# Mutating a minibinder against a Gordonia protein

The target is the pyridoxamine 5'-phosphate oxidase putative domain-containing protein from Gordonia.

Target sequence: MWFHFDGDTIFVISQPRAGKIKNIVSNSLVSFHLDGDGTLGNGVLTMECRAQLAPVSDTPERLTAYLSKYESRIRDALQSTPSRYADEFSEGVILTPLAIRAW

Starting binder: MIKRIFFERDEARNEFRAIAELEEGEAYIGVYRGNIMELYDKKNGRPLMAEEAPPPKSNLEAVKLLLSFVDKLEAQ

Folding the sequences together gives this model.
Amino acid sequence: MWFHFDGDTIFVISQPRAGKIKNIVSNSLVSFHLDGDGTLGNGVLTMECRAQLAPVSDTPERLTAYLSKYESRIRDALQSTPSRYADEFSEGVILTPLAIRAW
Amino acid sequence: MIKRIFFERDEARNEFRAIAELEEGEAYIGVYRGNIMELYDKKNGRPLMAEEAPPPKSNLEAVKLLLSFVDKLEAQ
Repeated sequence: MWFHFDGDTIFVISQPRAGKIKNIVSNSLVSFHLDGDGTLGNGVLTMECRAQLAPVSDTPERLTAYLSKYESRIRDALQSTPSRYADEFSEGVILTPLAIRAW
Repeated sequence: MIKRIFFERDEARNEFRAIAELEEGEAYIGVYRGNIMELYDKKNGRPLMAEEAPPPKSNLEAVKLLLSFVDKLEAQ
């Protein structure tokens, strides 16, 4: 849902037992659909990423940037704090874009 | 997080256009031309951000440029 992009990697955080964490543990390469119209009709682009899992405590600079980006939403919309949010959403996912492929 | 990106790049002109849709329902139009990256609100066409940026040399670099701008916008 929320993300931080540092120019090279996409950082997201999740609850440790979320279904997307299970998928990453069993499959370290992920694809995002980028619908392109570079050809007539049915051109499809995908972005291939390498996924790496780590507790958010192992990625403090990324976590800080992520929490700073969403601090007002965490406090105002969720009635929480950045620290409590990071305790609950304690599994980090680092996605490294590797390639754009056309189909 | 970004749900989908529609993306079209003109390599010869060093231009690209994109539509970035987020999981929360927001969508942005990105336009890169003349060394300027611009973002617009897709729903109403309102300009949201415009900054100079060096031309991307590949589709991957162009998508990364788009993502960095969406990230900056979402941080506001």

All structures and changes in binding described here come from computation, not from experiment.

## Met1→Arg/Phe7→Tyr/Lys64→Tyr/Ser68→Arg

Q: The starting binder is the first template. What happens when it takes these two arginines and two tyrosines?

A: The mutations are predicted to impair binding. Neither template nor mutant has a reliable placement on the target, so contacts cannot explain why. The template stays.

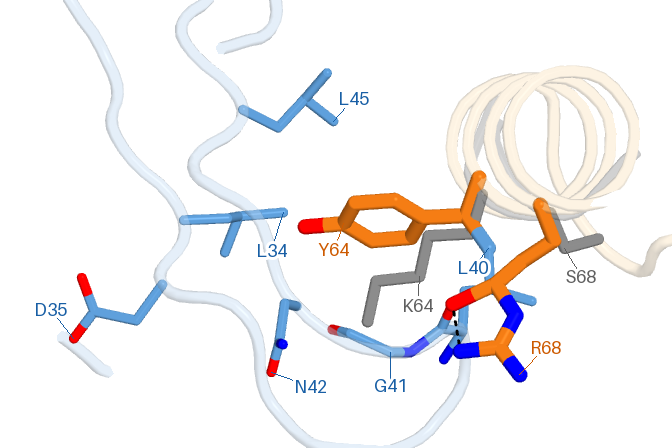
Lys64→Tyr/Ser68→Arg near target Leu34, Asp35 and Leu45, with the old binder overlaid on the new pose; old side chains are gray, new ones orange and target residues blue. Here and below, any dashes link polar atoms that lie close in one sampled model; the description keeps to bonds found in a majority of the models.

## Arg4→Tyr

Q: What if the binder's loop residue Arg4 trades its charge for an aromatic ring?

A: Predicted binding is about the same, and the mutation is not kept. How the binder sits remains uncertain with either side chain.

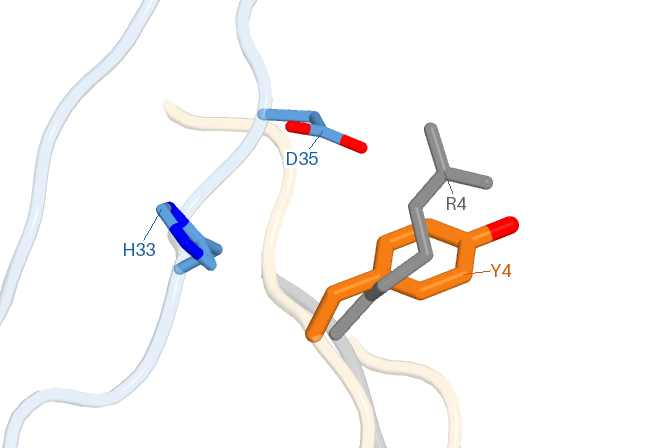
Arg4→Tyr with target His33 and Asp35.

## Phe7→Ala

Q: Does trimming Phe7, in the binder's first strand, to alanine matter?

A: It leaves predicted binding essentially unchanged, and Phe7 stays. Without a settled interface, this says little about what the ring could contribute.

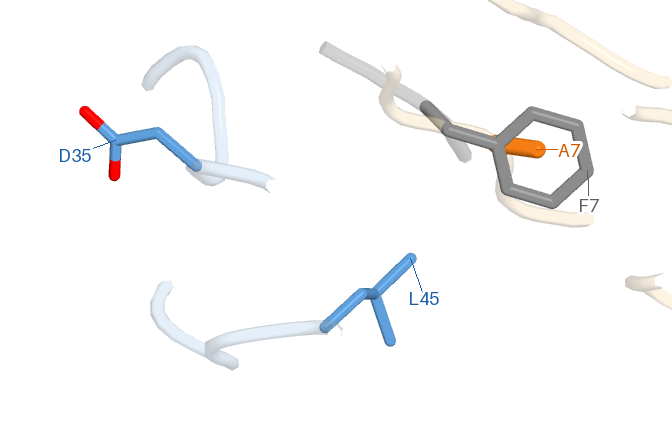
Phe7→Ala with target Asp35 and Leu45.

## Arg4→Glu/Glu24→Phe/Lys64→Glu/Leu67→Val

Q: What comes of two charge reversals, a phenylalanine in a loop and a valine in the binder's helix?

A: This combination is predicted to impair binding and is dropped. The binder becomes more negative, and valine suits helices less well than leucine, but neither design docks clearly enough to assign a cause.

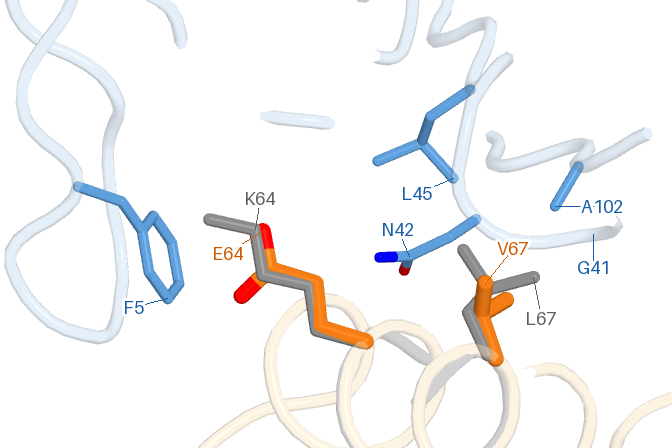
Lys64→Glu/Leu67→Val near target Phe5, Asn42 and Leu45, with the old binder overlaid on the new pose.

## Glu74→Arg

Q: How does the binder respond when Glu74, near the end of its helix, becomes arginine?

A: The reversal is predicted to impair binding, so the template stands. Repulsion from target Lys69 and Arg73 is conceivable, though both poses are too doubtful to establish it.

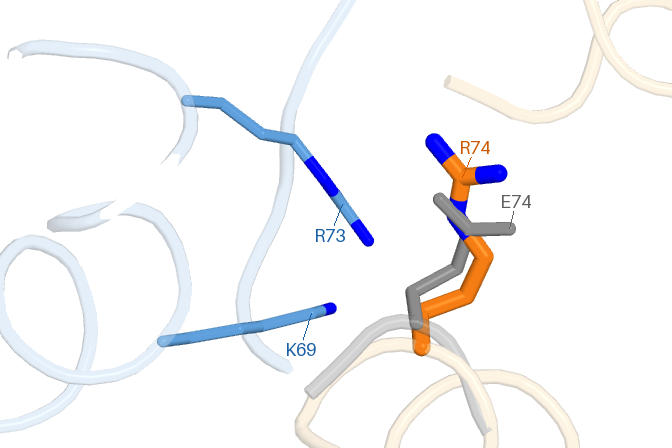
Glu74→Arg with target Lys69 and Arg73.

## Leu60→Ala

Q: At the other end of that helix, what does shortening Leu60 to alanine do?

A: It is predicted to impair binding, and leucine is retained. Alanine offers less hydrophobic surface to bury, which may matter, but there are no trustworthy contacts to compare.

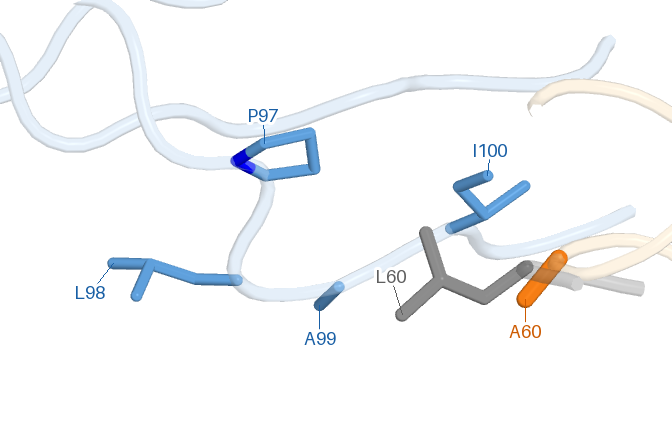
Leu60→Ala with target Pro97, Leu98, Ala99 and Ile100.

## Arg4→His/Val63→Leu/Ala75→Pro

Q: What if a histidine in the binder's loop accompanies a leucine and a proline in its helix?

A: Together they are predicted to impair binding and are discarded. Proline could fray the helix end, but its effect is not isolated, and the docking is still unresolved.

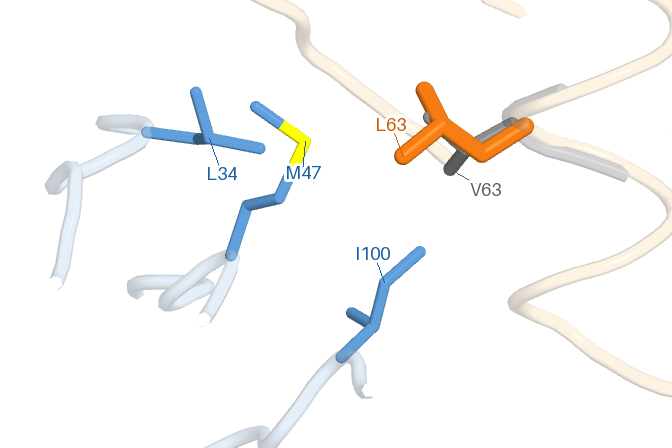
Val63→Leu with target Leu34, Met47 and Ile100.

## Asp71→Asn

Q: What follows when the binder's helix residue Asp71 becomes its neutral amide, asparagine?

A: The mutation is predicted to improve binding, and this mutant becomes the template. The binder now adopts a well-defined pose. Its Asn71 lies against target Phe5 and Lys69, hydrogen bonding to the Phe5 backbone and to Lys69.

Aspartate and asparagine are nearly the same size, but a carboxylate only accepts hydrogen bonds, whereas an amide also donates them. That dual ability plausibly lets Asn71 link a target loop to a target helix.

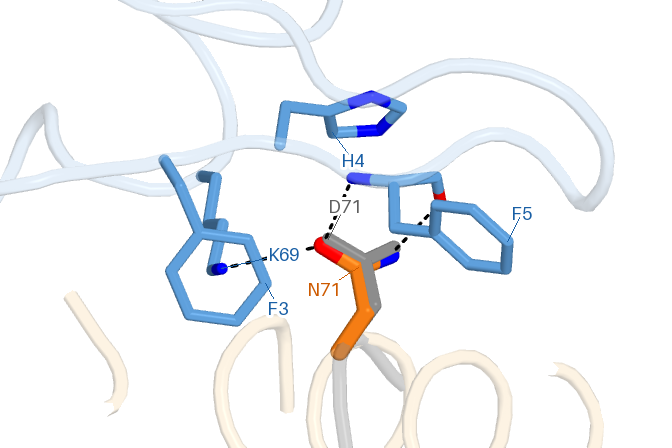
Asp71→Asn with target Phe3, His4, Phe5 and Lys69.

## Phe7→Tyr/Glu8→Asp/Leu60→Val/Ala75→Lys

Q: With Asn71 in place, how do three conservative swaps and a lysine at the helix end fare?

A: They are predicted to impair binding severely and are rejected. The defined pose is lost. In the template, Leu60 rests on the target strand from Pro97 to Ile100, while Phe7 only grazes target Asp35, Ala75 only grazes target Lys69, and Glu8 has no lasting partner. The shorter Val60 is therefore a reasonable suspect, although Lys75 might also repel target Lys69.

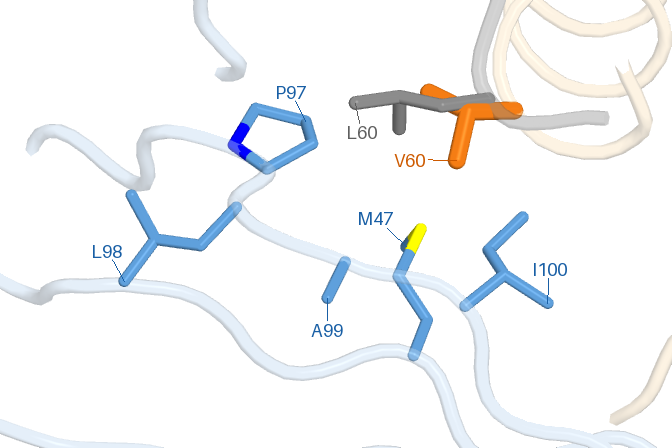
Leu60→Val with target Met47 and Pro97 through Ile100.

## Arg4→Ile/Phe7→Ile/Glu23→Arg/Val70→Phe

Q: What is the net effect of two isoleucines, a charge reversal in a loop and a larger helix residue?

A: Predicted binding hardly moves, so the template is unchanged. Binder Ile4 and Ile7 both gain packing against target Leu45. However, Arg23 gives up the hydrogen bond from Glu23 to the target's Met1 backbone and sits near the similarly charged target Arg73. The binder's own Met1 also loses contacts, and Phe70, like valine, merely brushes target Phe3. Gains and losses may cancel.

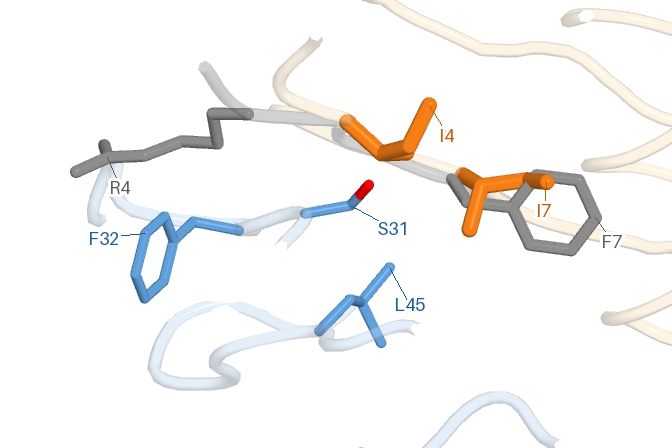
Arg4→Ile/Phe7→Ile near target Ser31, Phe32 and Leu45, with the old binder overlaid on the new pose.

## Asn71→Thr

Q: How does threonine, another neutral polar residue, compare with asparagine at binder position 71?

A: It is predicted to impair binding sharply, and Asn71 stays. The pose with hydrogen bonds to target Phe5 and Lys69 gives way to an uncertain one. Threonine can also donate and accept, but it is shorter and branched near the backbone, so the amide's reach and geometry probably matter too.

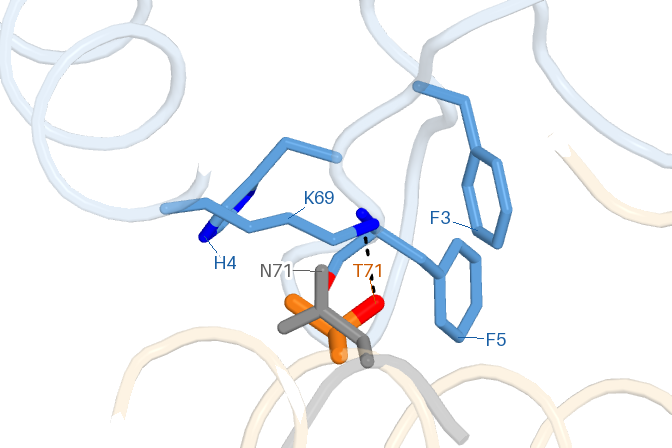
Asn71→Thr with target Phe3, His4, Phe5 and Lys69.

## Phe6→Pro

Q: What does proline do in place of Phe6, just before the binder's first strand?

A: Proline is predicted to improve binding and joins Asn71 in the template. Phe6 has no consistent contact with the target, whereas Pro6 sits against target Asp35. Its ring also restricts the backbone, which may hold the loop in a useful shape. The gain comes despite lost contacts between binder Met1 and target Phe3, binder Glu23 and target Met1, and binder Leu60 and target Pro97.

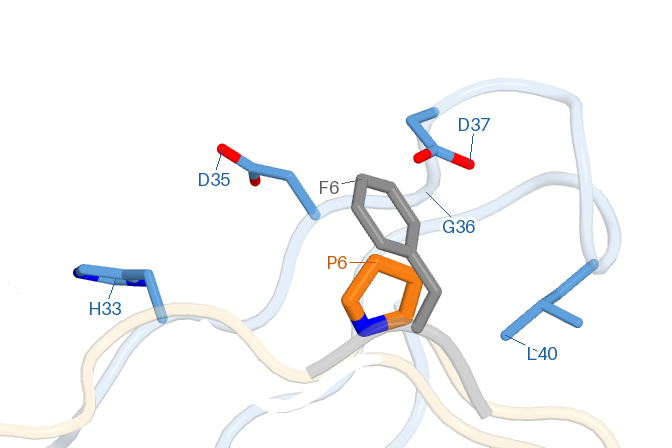
Phe6→Pro with target His33, Asp35 and Gly36.

## Ala75→Glu

Q: What happens when Ala75, at the tip of the binder's helix, becomes glutamate?

A: The mutation is predicted to impair binding and is left behind. Both side chains touch target Lys69, and glutamate adds a hydrogen bond to target His4, so the contacts do not account for the result. Stripping water from the carboxylate might cost more than the bond returns.

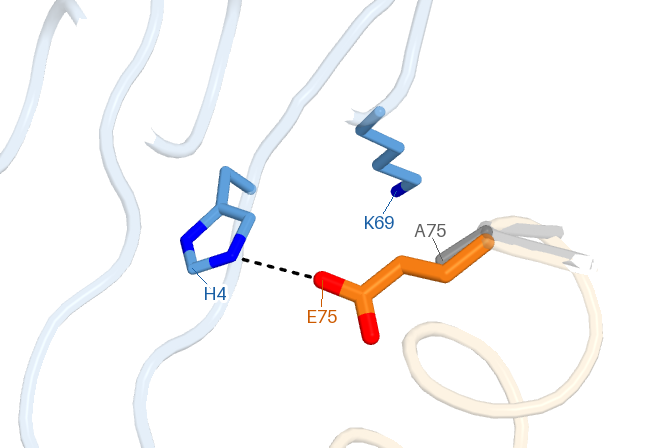
Ala75→Glu with target His4 and Lys69.

## Pro6→Phe/Glu15→Gly/Glu24→Asp/Asn71→Asp

Q: What if binder positions 6 and 71 revert to their starting residues while two glutamates also change?

A: This set is predicted to impair binding greatly and is not adopted. The mutant has no dependable pose. Template Glu15 and Glu24 have little or no contact to lose, whereas Pro6 meets target Asp35 and Asn71 bonds to target Phe5 and Lys69. The earlier single mutants point to the reversions as the likely cause.

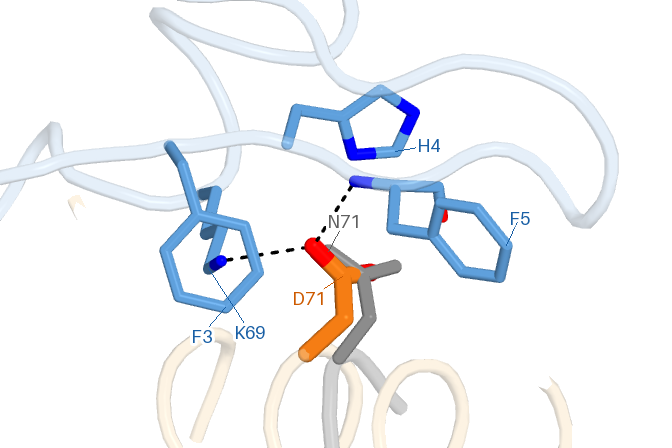
Asn71→Asp with target Phe3, His4, Phe5 and Lys69.

## Glu23→Asp/Glu24→Asp/Glu74→Gln

Q: What results from shortening two acidic loop residues and turning the binder's Glu74 into an amide?

A: The trio is predicted to improve binding greatly, and all three enter the template. Binder Glu74 forms a salt bridge with target Lys69 and a backbone hydrogen bond to target Arg73. Gln74 instead hydrogen bonds to Lys69 and nestles against both it and target Phe3. A neutral amide may suit this partly aromatic spot better than either glutamate or arginine.

Binder Asp23 packs against target Met1 and bonds to its backbone, where Glu23 only skims it, while Asp24 loses a faint contact. Elsewhere, binder Phe7 exchanges packing on target Leu45 for a backbone hydrogen bond with Leu34, and binder Val63 shifts from target Ile100 to Met47. No single mutation can take the credit.

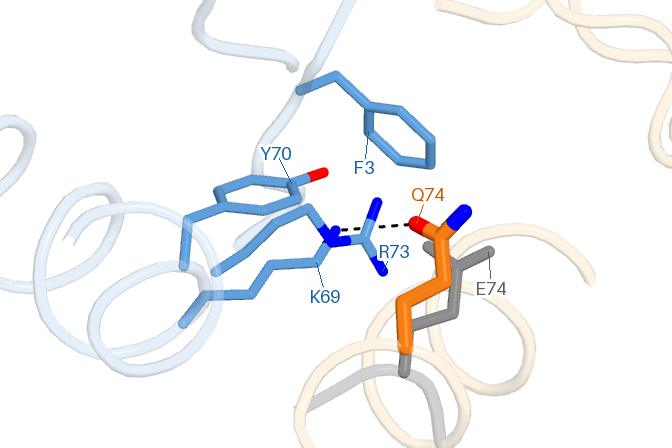
Glu74→Gln with target Phe3, Lys69, Tyr70 and Arg73.

## Ala20→Leu/Leu22→Phe/Asn44→Thr/Leu73→His

Q: How do two bulkier residues in the binder's second strand fare alongside a loop threonine and a helix histidine?

A: They are predicted to improve binding, and all four mutations are carried forward. Binder Leu22 scarcely reaches target Phe3, but Phe22 presses against both Phe3 and Met1, whose nonpolar side chains suit an aromatic ring. The other three positions make no sustained target contact before or after.

Binder Asp24 and Glu26 also gain hydrogen bonds to the target's Met1 backbone, and Val70 settles on target Phe3, while the binder's Met1 loses contacts. Phe22 is the most direct explanation, though it is not tested alone.

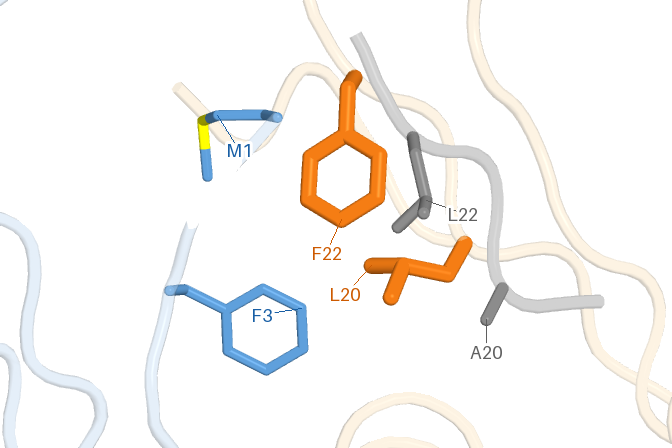
Ala20→Leu/Leu22→Phe with target Met1 and Phe3.

## Pro6→Met/Glu8→Asn/Asn59→Asp

Q: What if binder position 6 takes methionine while a negative charge moves from position 8 to 59?

A: These mutations are predicted to impair binding, so the template holds. Met6 leans on target Asp35, where Pro6 lightly touches the stretch from His33 to Gly36. Position 8 still lacks a regular partner, and Asp59 keeps the contact with target Ile100.

Although binder Met1 and Leu60 gain packing, Phe7 loses its backbone bond to target Leu34, Arg4 leaves target His33, and Phe22 leaves target Met1. Removing proline may loosen the backbone pairing, but the other mutations could contribute.

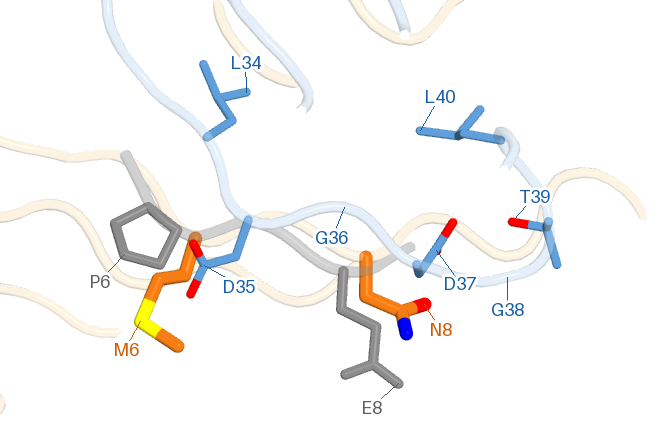
Pro6→Met/Glu8→Asn with target Leu34 through Leu40.

## The resulting design

The best design carries Phe6→Pro/Ala20→Leu/Leu22→Phe/Glu23→Asp/Glu24→Asp/Asn44→Thr/Asp71→Asn/Leu73→His/Glu74→Gln. It is predicted to bind far better than the starting binder, and its interface is modelled with confidence.

Final binder: MIKRIPFERDEARNEFRAILEFDDGEAYIGVYRGNIMELYDKKTGRPLMAEEAPPPKSNLEAVKLLLSFVNKHQAQ

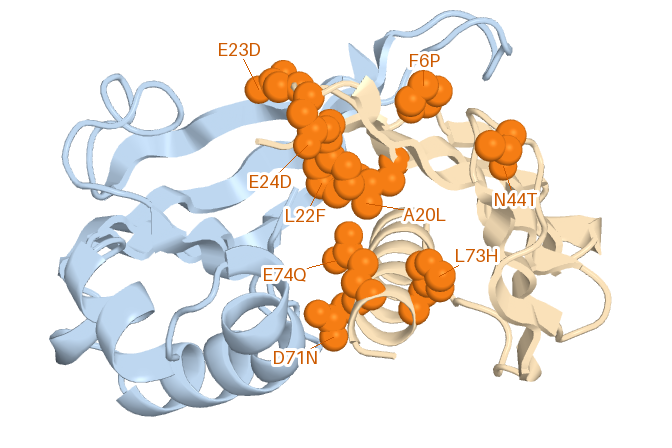
The whole final complex, with the target pale blue, the binder pale orange and side chains that differ from the start as orange spheres.

## What this target wants from a binder

The predictions favor neutral amides toward the end of the binder's helix. Asn71 has the clearest support, bonding to the target's Phe5 backbone and Lys69. Gln74, introduced with other mutations, bonds to target Lys69 and Tyr70.

Earlier in the helix, they favor hydrophobic side chains with enough reach: Leu60 against target Met47, Pro97 and Ile100, Val63 against Met47, and Leu67 against Phe5 and Ile10. At the target's Met1 and Phe3, the favored arrangement is an aromatic binder residue at position 22, with Asp24 and Glu26 bonding to the Met1 backbone. Binder Ile5 and Phe7 pair their backbones with target His33 and Leu34, and proline is preferred between them.

The predictions argue against aspartate or threonine at binder position 71, a smaller residue at 60, arginine at 74 and glutamate at 75. They also caution that an added hydrogen bond or hydrophobic contact need not improve computed binding.